Student: The target is a cupin domain-containing protein from Actinomycetota, possibly just one domain of it. The binder is an 86-residue minibinder.

Target sequence: MGVSVKKNYFNGLRGALEDIARDEFWPTTFISDPSAPPDVHWHACDVHGYVISGNSTILDGETGQWLSLSAGDKLIIPAGALHIEGESESTVVYVVATRDQLPFKEVFRLLPADDPQRPR

Starting binder: MEKKKWKGRTVEELGFFALLDRFQQLQELSEEEYEELKNLFEKHKDEVEPEFLELYEDYPENYDEGADERFVEKLLEIIEKVEEKQ

Predicted structure:
Amino acid sequence: MGVSVKKNYFNGLRGALEDIARDEFWPTTFISDPSAPPDVHWHACDVHGYVISGNSTILDGETGQWLSLSAGDKLIIPAGALHIEGESESTVVYVVATRDQLPFKEVFRLLPADDPQRPR
Amino acid sequence: MEKKKWKGRTVEELGFFALLDRFQQLQELSEEEYEELKNLFEKHKDEVEPEFLELYEDYPENYDEGADERFVEKLLEIIEKVEEKQ
Repeated sequence: MGVSVKKNYFNGLRGALEDIARDEFWPTTFISDPSAPPDVHWHACDVHGYVISGNSTILDGETGQWLSLSAGDKLIIPAGALHIEGESESTVVYVVATRDQLPFKEVFRLLPADDPQRPR
Repeated sequence: MEKKKWKGRTVEELGFFALLDRFQQLQELSEEEYEELKNLFEKHKDEVEPEFLELYEDYPENYDEGADERFVEKLLEIIEKVEEKQ
């Protein structure tokens, strides 16, 4: 199962937090400054991203399809889903949510595509 | 390891913790320092939660070059007020 985007899914920060509460996930603030894209990777847990402001892209590593995100869009990254965050022109403000409260470094730990433990 | 269960928390509480998580990131607090701060604010939650929600709603939507510094300064003021009440 690959990454997906729900367009115009929520309104503002409170809308994002309402959805996170409904899912029983935990929010983490993430300010993403422009930077070179990472290598293709995955996360060990389900990750949901809520764009609060700015514009970004993500490459679905399973299909090769680029997906666009803007304020009000929700990104869904199932555990094990290969992806690459695209380079952005300006800062993007996210709330990122995970099922458990995790340290910031663990939320964003990038696991390599050839890791034998990657869920299929 | 001690995992904090968050099921049943209000939207306001989630926003509150997202602010504290950002503060931890910016100030590079240890896990112990962060937990102490969380406990302090949970003790005084009803007093501080409205200020946190207002700040967080303004901070990400109006993010600019100085936003992090202003956020940290404001949150330190709130922390000082809470510590004076103990």

What does the site look like?

Tutor: It spans a target helix, including L13, R14, L17, I20 and A21, and neighbouring strands, including W26, P27, T29, I31 and V93, with F104 nearby. All structures and binding effects here are computed predictions, not measurements. Every swap is in the binder, and each variant is compared with the parent, the best design so far.

Student: How would you classify E12->L with K38->E: affinity-enhancing, affinity-reducing or neutral?

Tutor: Strongly affinity-reducing, by prediction, and no reliable complex emerges. In the parent, E12 forms a salt bridge with target R14, which leucine cannot make, and K38 only grazes target Q101. Losing the charge pair may matter, but the swaps aren't tested separately.

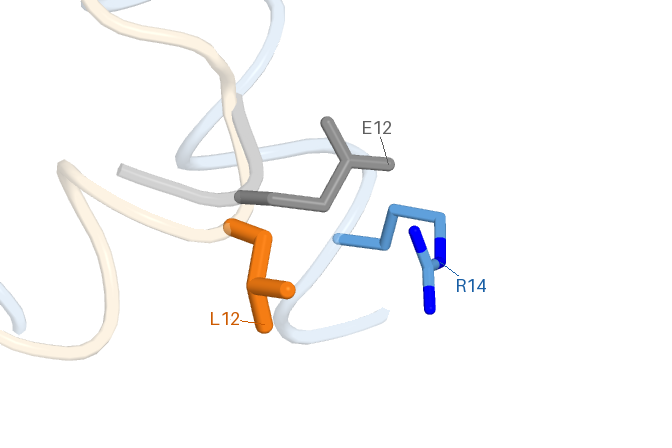
E12->L beside target R14, with the old side chain gray, the new one orange and target residues blue. Only one of the repeated predictions is pictured each time, with dashes for its possible hydrogen bonds; the discussion ignores those that don't recur across predictions.

Student: Is the binder improved by D21->H?

Tutor: It appears not; predicted binding hardly changes. D21 only brushes target T28 and T29, whereas histidine hydrogen-bonds to T28 and rests against F104. Elsewhere, binder A18 gains a backbone-to-backbone hydrogen bond with target T29, while binder Y56 loses its bond to that residue. Gains and losses may cancel, and the parent stays.

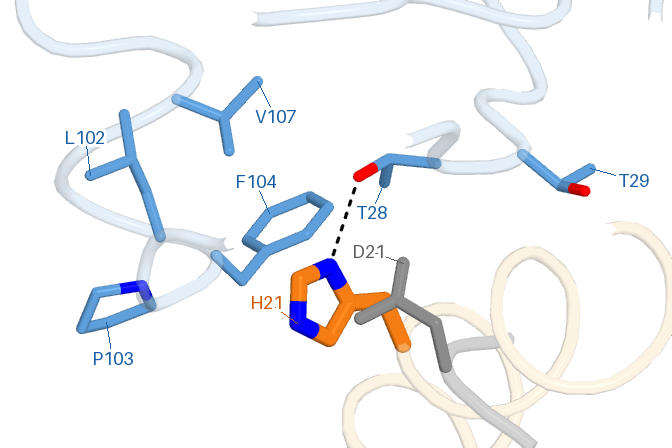
D21->H near target T28, T29 and F104.

Student: Verdict on F17->W with E61->K?

Tutor: Detrimental, in the prediction. Either ring at binder position 17 lies against target W26, so the larger one finds no new partner. E61 lightly touches target G12, L13 and I52, while lysine keeps no lasting contact. Either the bulk or the charge reversal could be responsible.

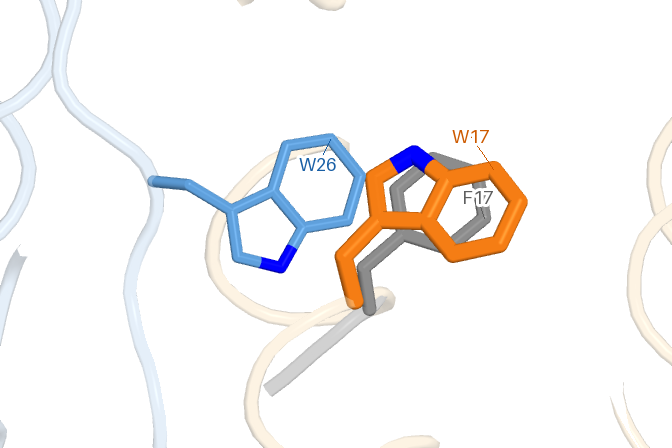
F17->W beside target W26.

Student: How do R9->W and R22->P affect the bound state?

Tutor: The modelled bound state is severely destabilised, with no trustworthy placement of the binder. In the parent, R9 skims target W26 and R22 leans on target I31. Position 22 is inside the first helix, where proline would remove a backbone hydrogen bond. That is a plausible cause, though the tryptophan may contribute.

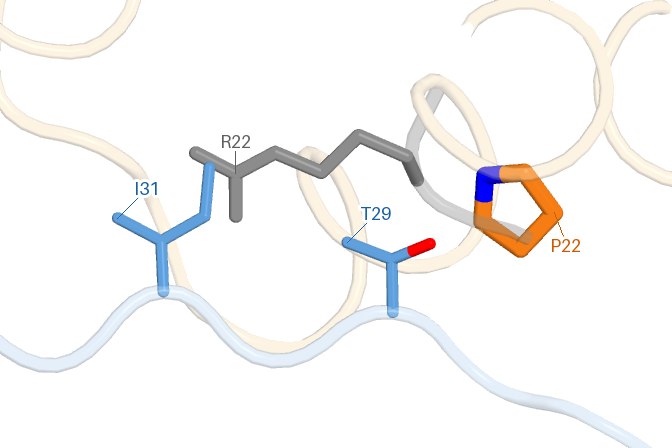
R22->P near target T29 and I31.

Student: Tell me if G8->K with E31->D compromises binding.

Tutor: It doesn't; it is predicted to strengthen it. Neither loop position 8 nor helix position 31 holds a steady target contact, before or after. Elsewhere, binder Y34 gains a hydrogen bond to target Q101, and binder W6 leaves target W26. The contacts don't clearly explain the gain, which may be indirect. This variant becomes the parent.

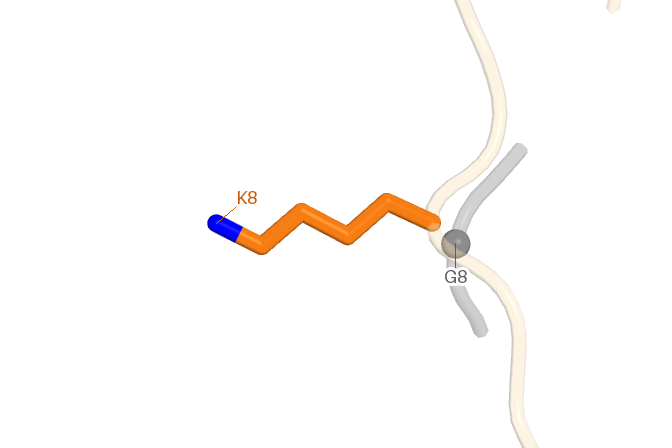
G8->K, with no target residue close enough to draw.

Student: How would you classify L14->F?

Tutor: As sharply affinity-reducing, in the model. Binder L14, on the first helix, nestles against target I20, A21 and P27. Phenylalanine keeps these and also reaches W26, so lost contacts aren't the explanation. I infer that a broad, rigid ring fits this hydrophobic patch less well than leucine.

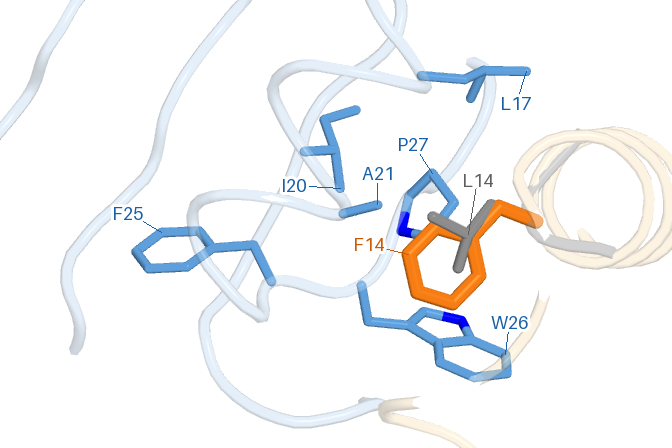
L14->F among target I20, A21, W26 and P27.

Student: Is the binder improved by L14->A with E61->L?

Tutor: It appears not; predicted binding worsens greatly, and the docking becomes uncertain. Alanine is probably too short to fill leucine's place against target I20, A21 and P27. In this parent, E61 touches target L13 and hydrogen-bonds to its backbone, a bond a leucine side chain cannot make. Either loss could count.

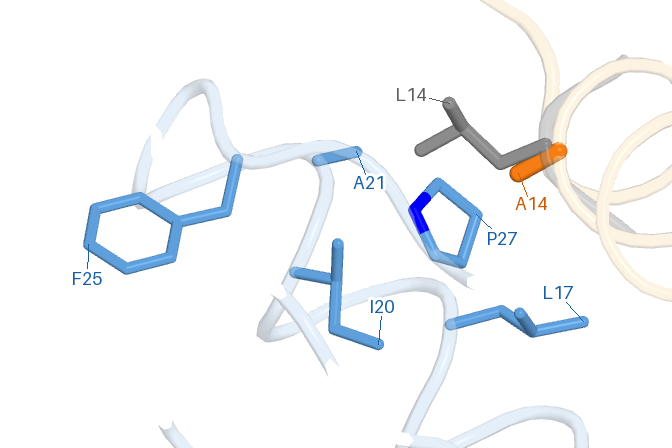
L14->A facing target I20, A21 and P27.

Student: Verdict on L14->V, F17->L and E61->D together?

Tutor: Predicted to be detrimental. Valine keeps leucine's partners and adds target L17, while the new leucine at binder position 17 keeps target W26 and adds P27. But aspartate, shorter than glutamate, loses the hydrogen bond to target L13, and binder Y34 loses its bond to target Q101. Smaller side chains may fit less snugly despite having more neighbours, though no swap can be singled out.

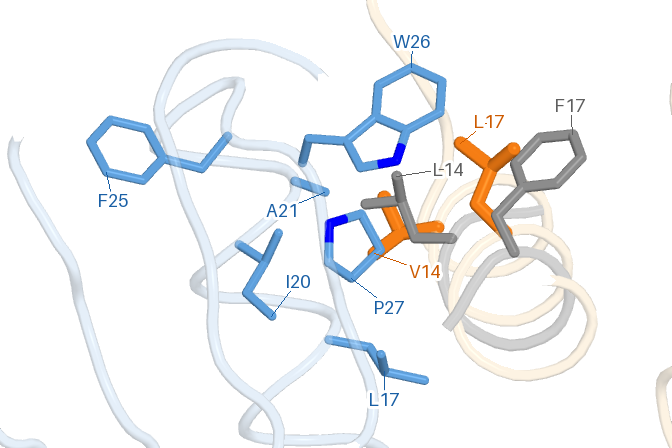
L14->V and F17->L near target L17, I20, A21, W26 and P27.

Student: What is the impact of Y59->L on the bound state?

Tutor: It is greatly destabilised, according to the prediction. Y59, on the second helix, only grazes target T29 and I31, and leucine has no persistent contact. Binder E61 also loses its hold on target L13, hydrogen bond included. The tyrosine may therefore help position this stretch of helix.

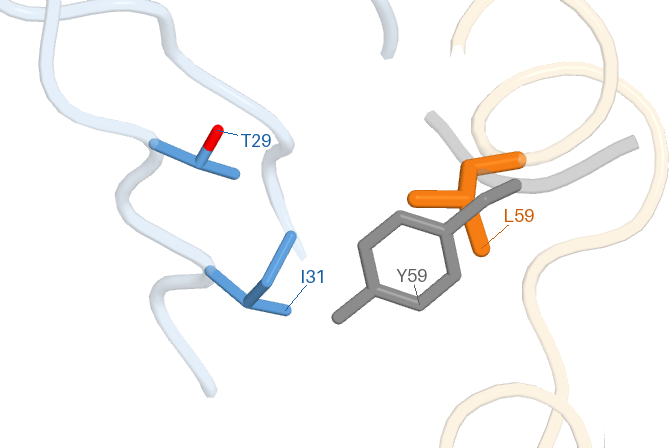
Y59->L near target T29 and I31.

Student: Do E12->S, D31->E and Y34->F compromise binding?

Tutor: Yes, predicted binding is compromised. Serine gives up the salt bridge with target R14, which binder V11 also stops touching. Phenylalanine lacks the hydroxyl for bonding to target Q101. Binder position 31 stays out of contact either way. The lost polar interactions are plausible causes, but their shares are unknown.

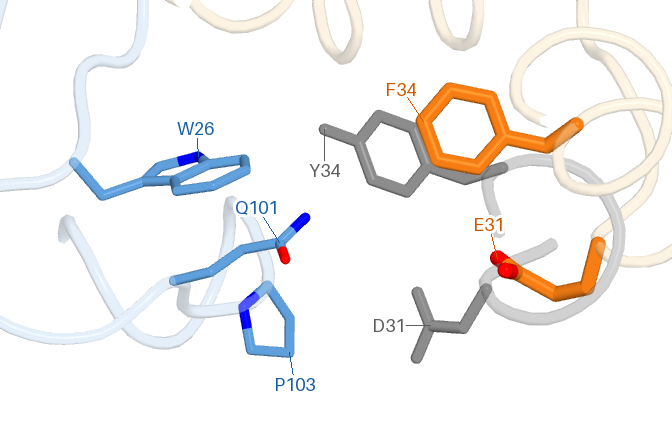
Y34->F and D31->E, with target W26, Q101 and P103.

Student: How would you classify Q25->E with E61->K?

Tutor: Affinity-reducing, as computed. Q25 touches target F104 and hydrogen-bonds to the backbone of target T29. Glutamate keeps the F104 contact but loses the bond, perhaps because it lacks glutamine's amide donor. Lysine at 61 forfeits both the contact and the bond with target L13. Both variants carrying that lysine fare worse, but neither isolates it.

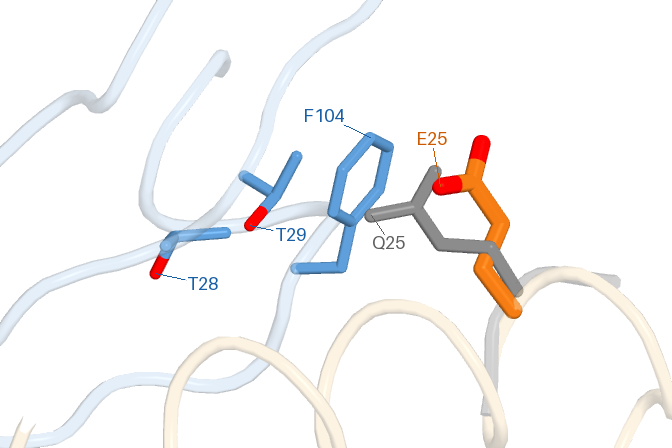
Q25->E near target T28, T29 and F104.

Student: Is the binder improved by Y34->H, E35->R and Y56->F?

Tutor: It appears not; predicted binding is far weaker, with no dependable arrangement of the pair. In the parent, Y34 bonds to target Q101, E35 has no stable contact, and Y56 lies against target L13 and L17. Phenylalanine drops the hydroxyl of Y56, which bonds to target T29 in the starting design. That could matter, but so could the other swaps.

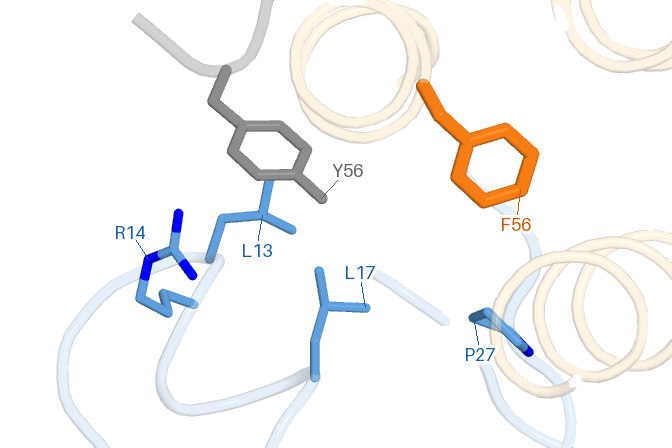
Y56->F near target L13, R14 and L17, with the variant laid onto the parent's pose.

Student: Verdict on P60->L?

Tutor: Highly beneficial, by prediction. P60, in the second helix, sits only loosely near target L13, I52, S53 and V93. Leucine settles against V93, and binder L53 and E57 now meet target R14. Binder V11 and E12 let go of R14, and binder Y34 loses target Q101, so those links are dispensable here. Leucine probably both regularises the helix and suits this nonpolar surface. This becomes the parent.

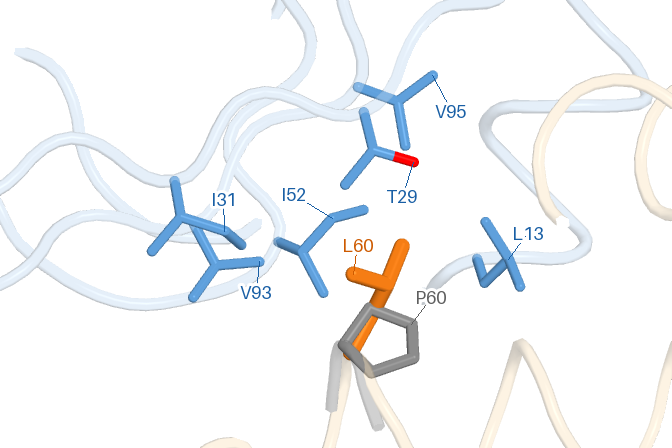
P60->L among target L13, I52, V93 and V95.

Student: How do V11->I, F17->Y and R22->H affect the bound state?

Tutor: The modelled bound state is stabilised. Isoleucine keeps valine's contacts with target L17 and E18 and also reaches R14. Tyrosine stays against target W26, and histidine touches target T29, as arginine does in the parent. Binder L14 adds target W26, and binder L60 adds target L13. The fit seems closer overall, though no single swap earns the credit. All three are carried forward.

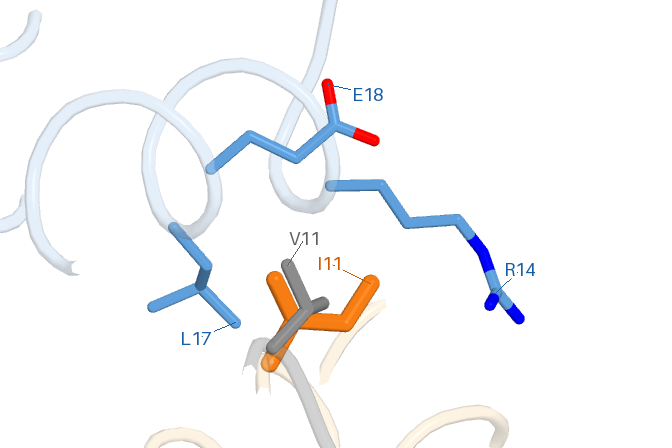
V11->I beside target R14, L17 and E18.

Student: Tell me if L53->F with L60->R compromises binding.

Tutor: Yes, predicted binding is badly compromised, and no convincing complex forms. In the parent, L53 rests on target R14, and L60 on target L13 and V93. Arginine would bring a charge into that hydrophobic patch, which is probably costly, though the bulkier phenylalanine may also interfere.

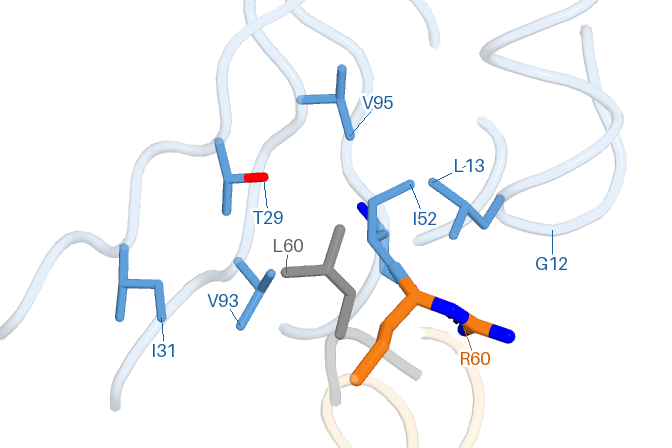
L60->R near target L13, I52 and V93.

Student: How would you classify W6->E?

Tutor: Neutral, as far as the prediction shows. Loop residue W6 touches target E24, F25, W26, R99 and D100 in the starting design, but in this parent it only brushes E24. Glutamate makes no lasting contact, so there seems little to lose. The parent stays.

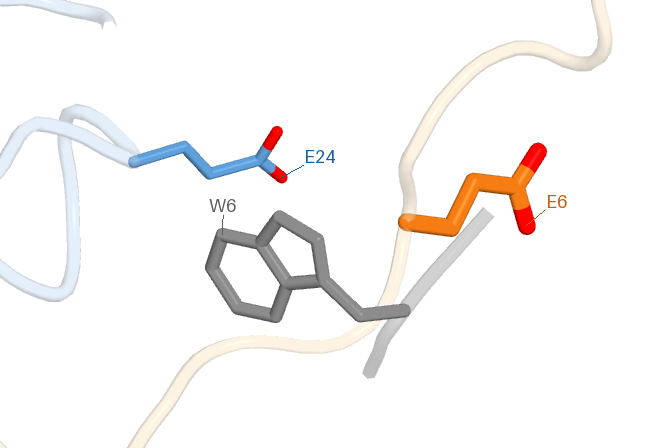
W6->E near target E24, with the parent laid onto the variant's pose.

Student: Which design is best overall?

Tutor: The one carrying G8->K, V11->I, F17->Y, R22->H, E31->D and P60->L. Its interface is confidently modelled, and it is predicted to bind far better than the start.

Final binder: MEKKKWKKRTIEELGFYALLDHFQQLQELSDEEYEELKNLFEKHKDEVEPEFLELYEDYLENYDEGADERFVEKLLEIIEKVEEKQ

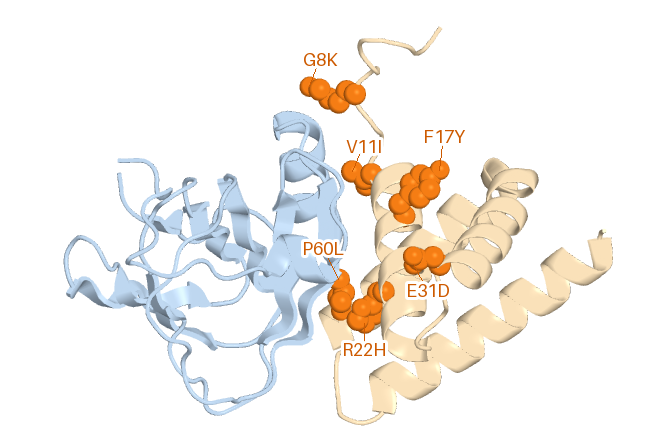
The whole final complex, target pale blue and binder pale orange, with side chains that differ from the start as orange spheres.

Student: So what does this target want from a binder?

Tutor: The predictions favor two helices presenting well-fitted hydrophobic side chains. On the first, they favor leucine at 14 against target I20, A21, W26 and P27. Less certainly, they favor isoleucine at 11 along the target helix, phenylalanine or tyrosine at 17 against target W26, and glutamine at 25 beside target F104.

On the second, the clearest preference is leucine at 60, facing target L13 and V93, with tyrosine kept at 59. Just beyond, binder Y63 covers target I31, T91 and V93, though it is never varied. Polar groups complete the modelled interface: binder Y56 bonds to target T29, E57 pairs with target R14, and E61 bonds to the backbone of target L13.

The predictions argue against phenylalanine at 14, leucine at 59 and proline at 60. From combined swaps only, they also caution against shrinking 14, proline at 22, arginine at 60 and replacing E61. Extra contacts alone are not enough; the predictions seem to reward side chains whose shape suits their place.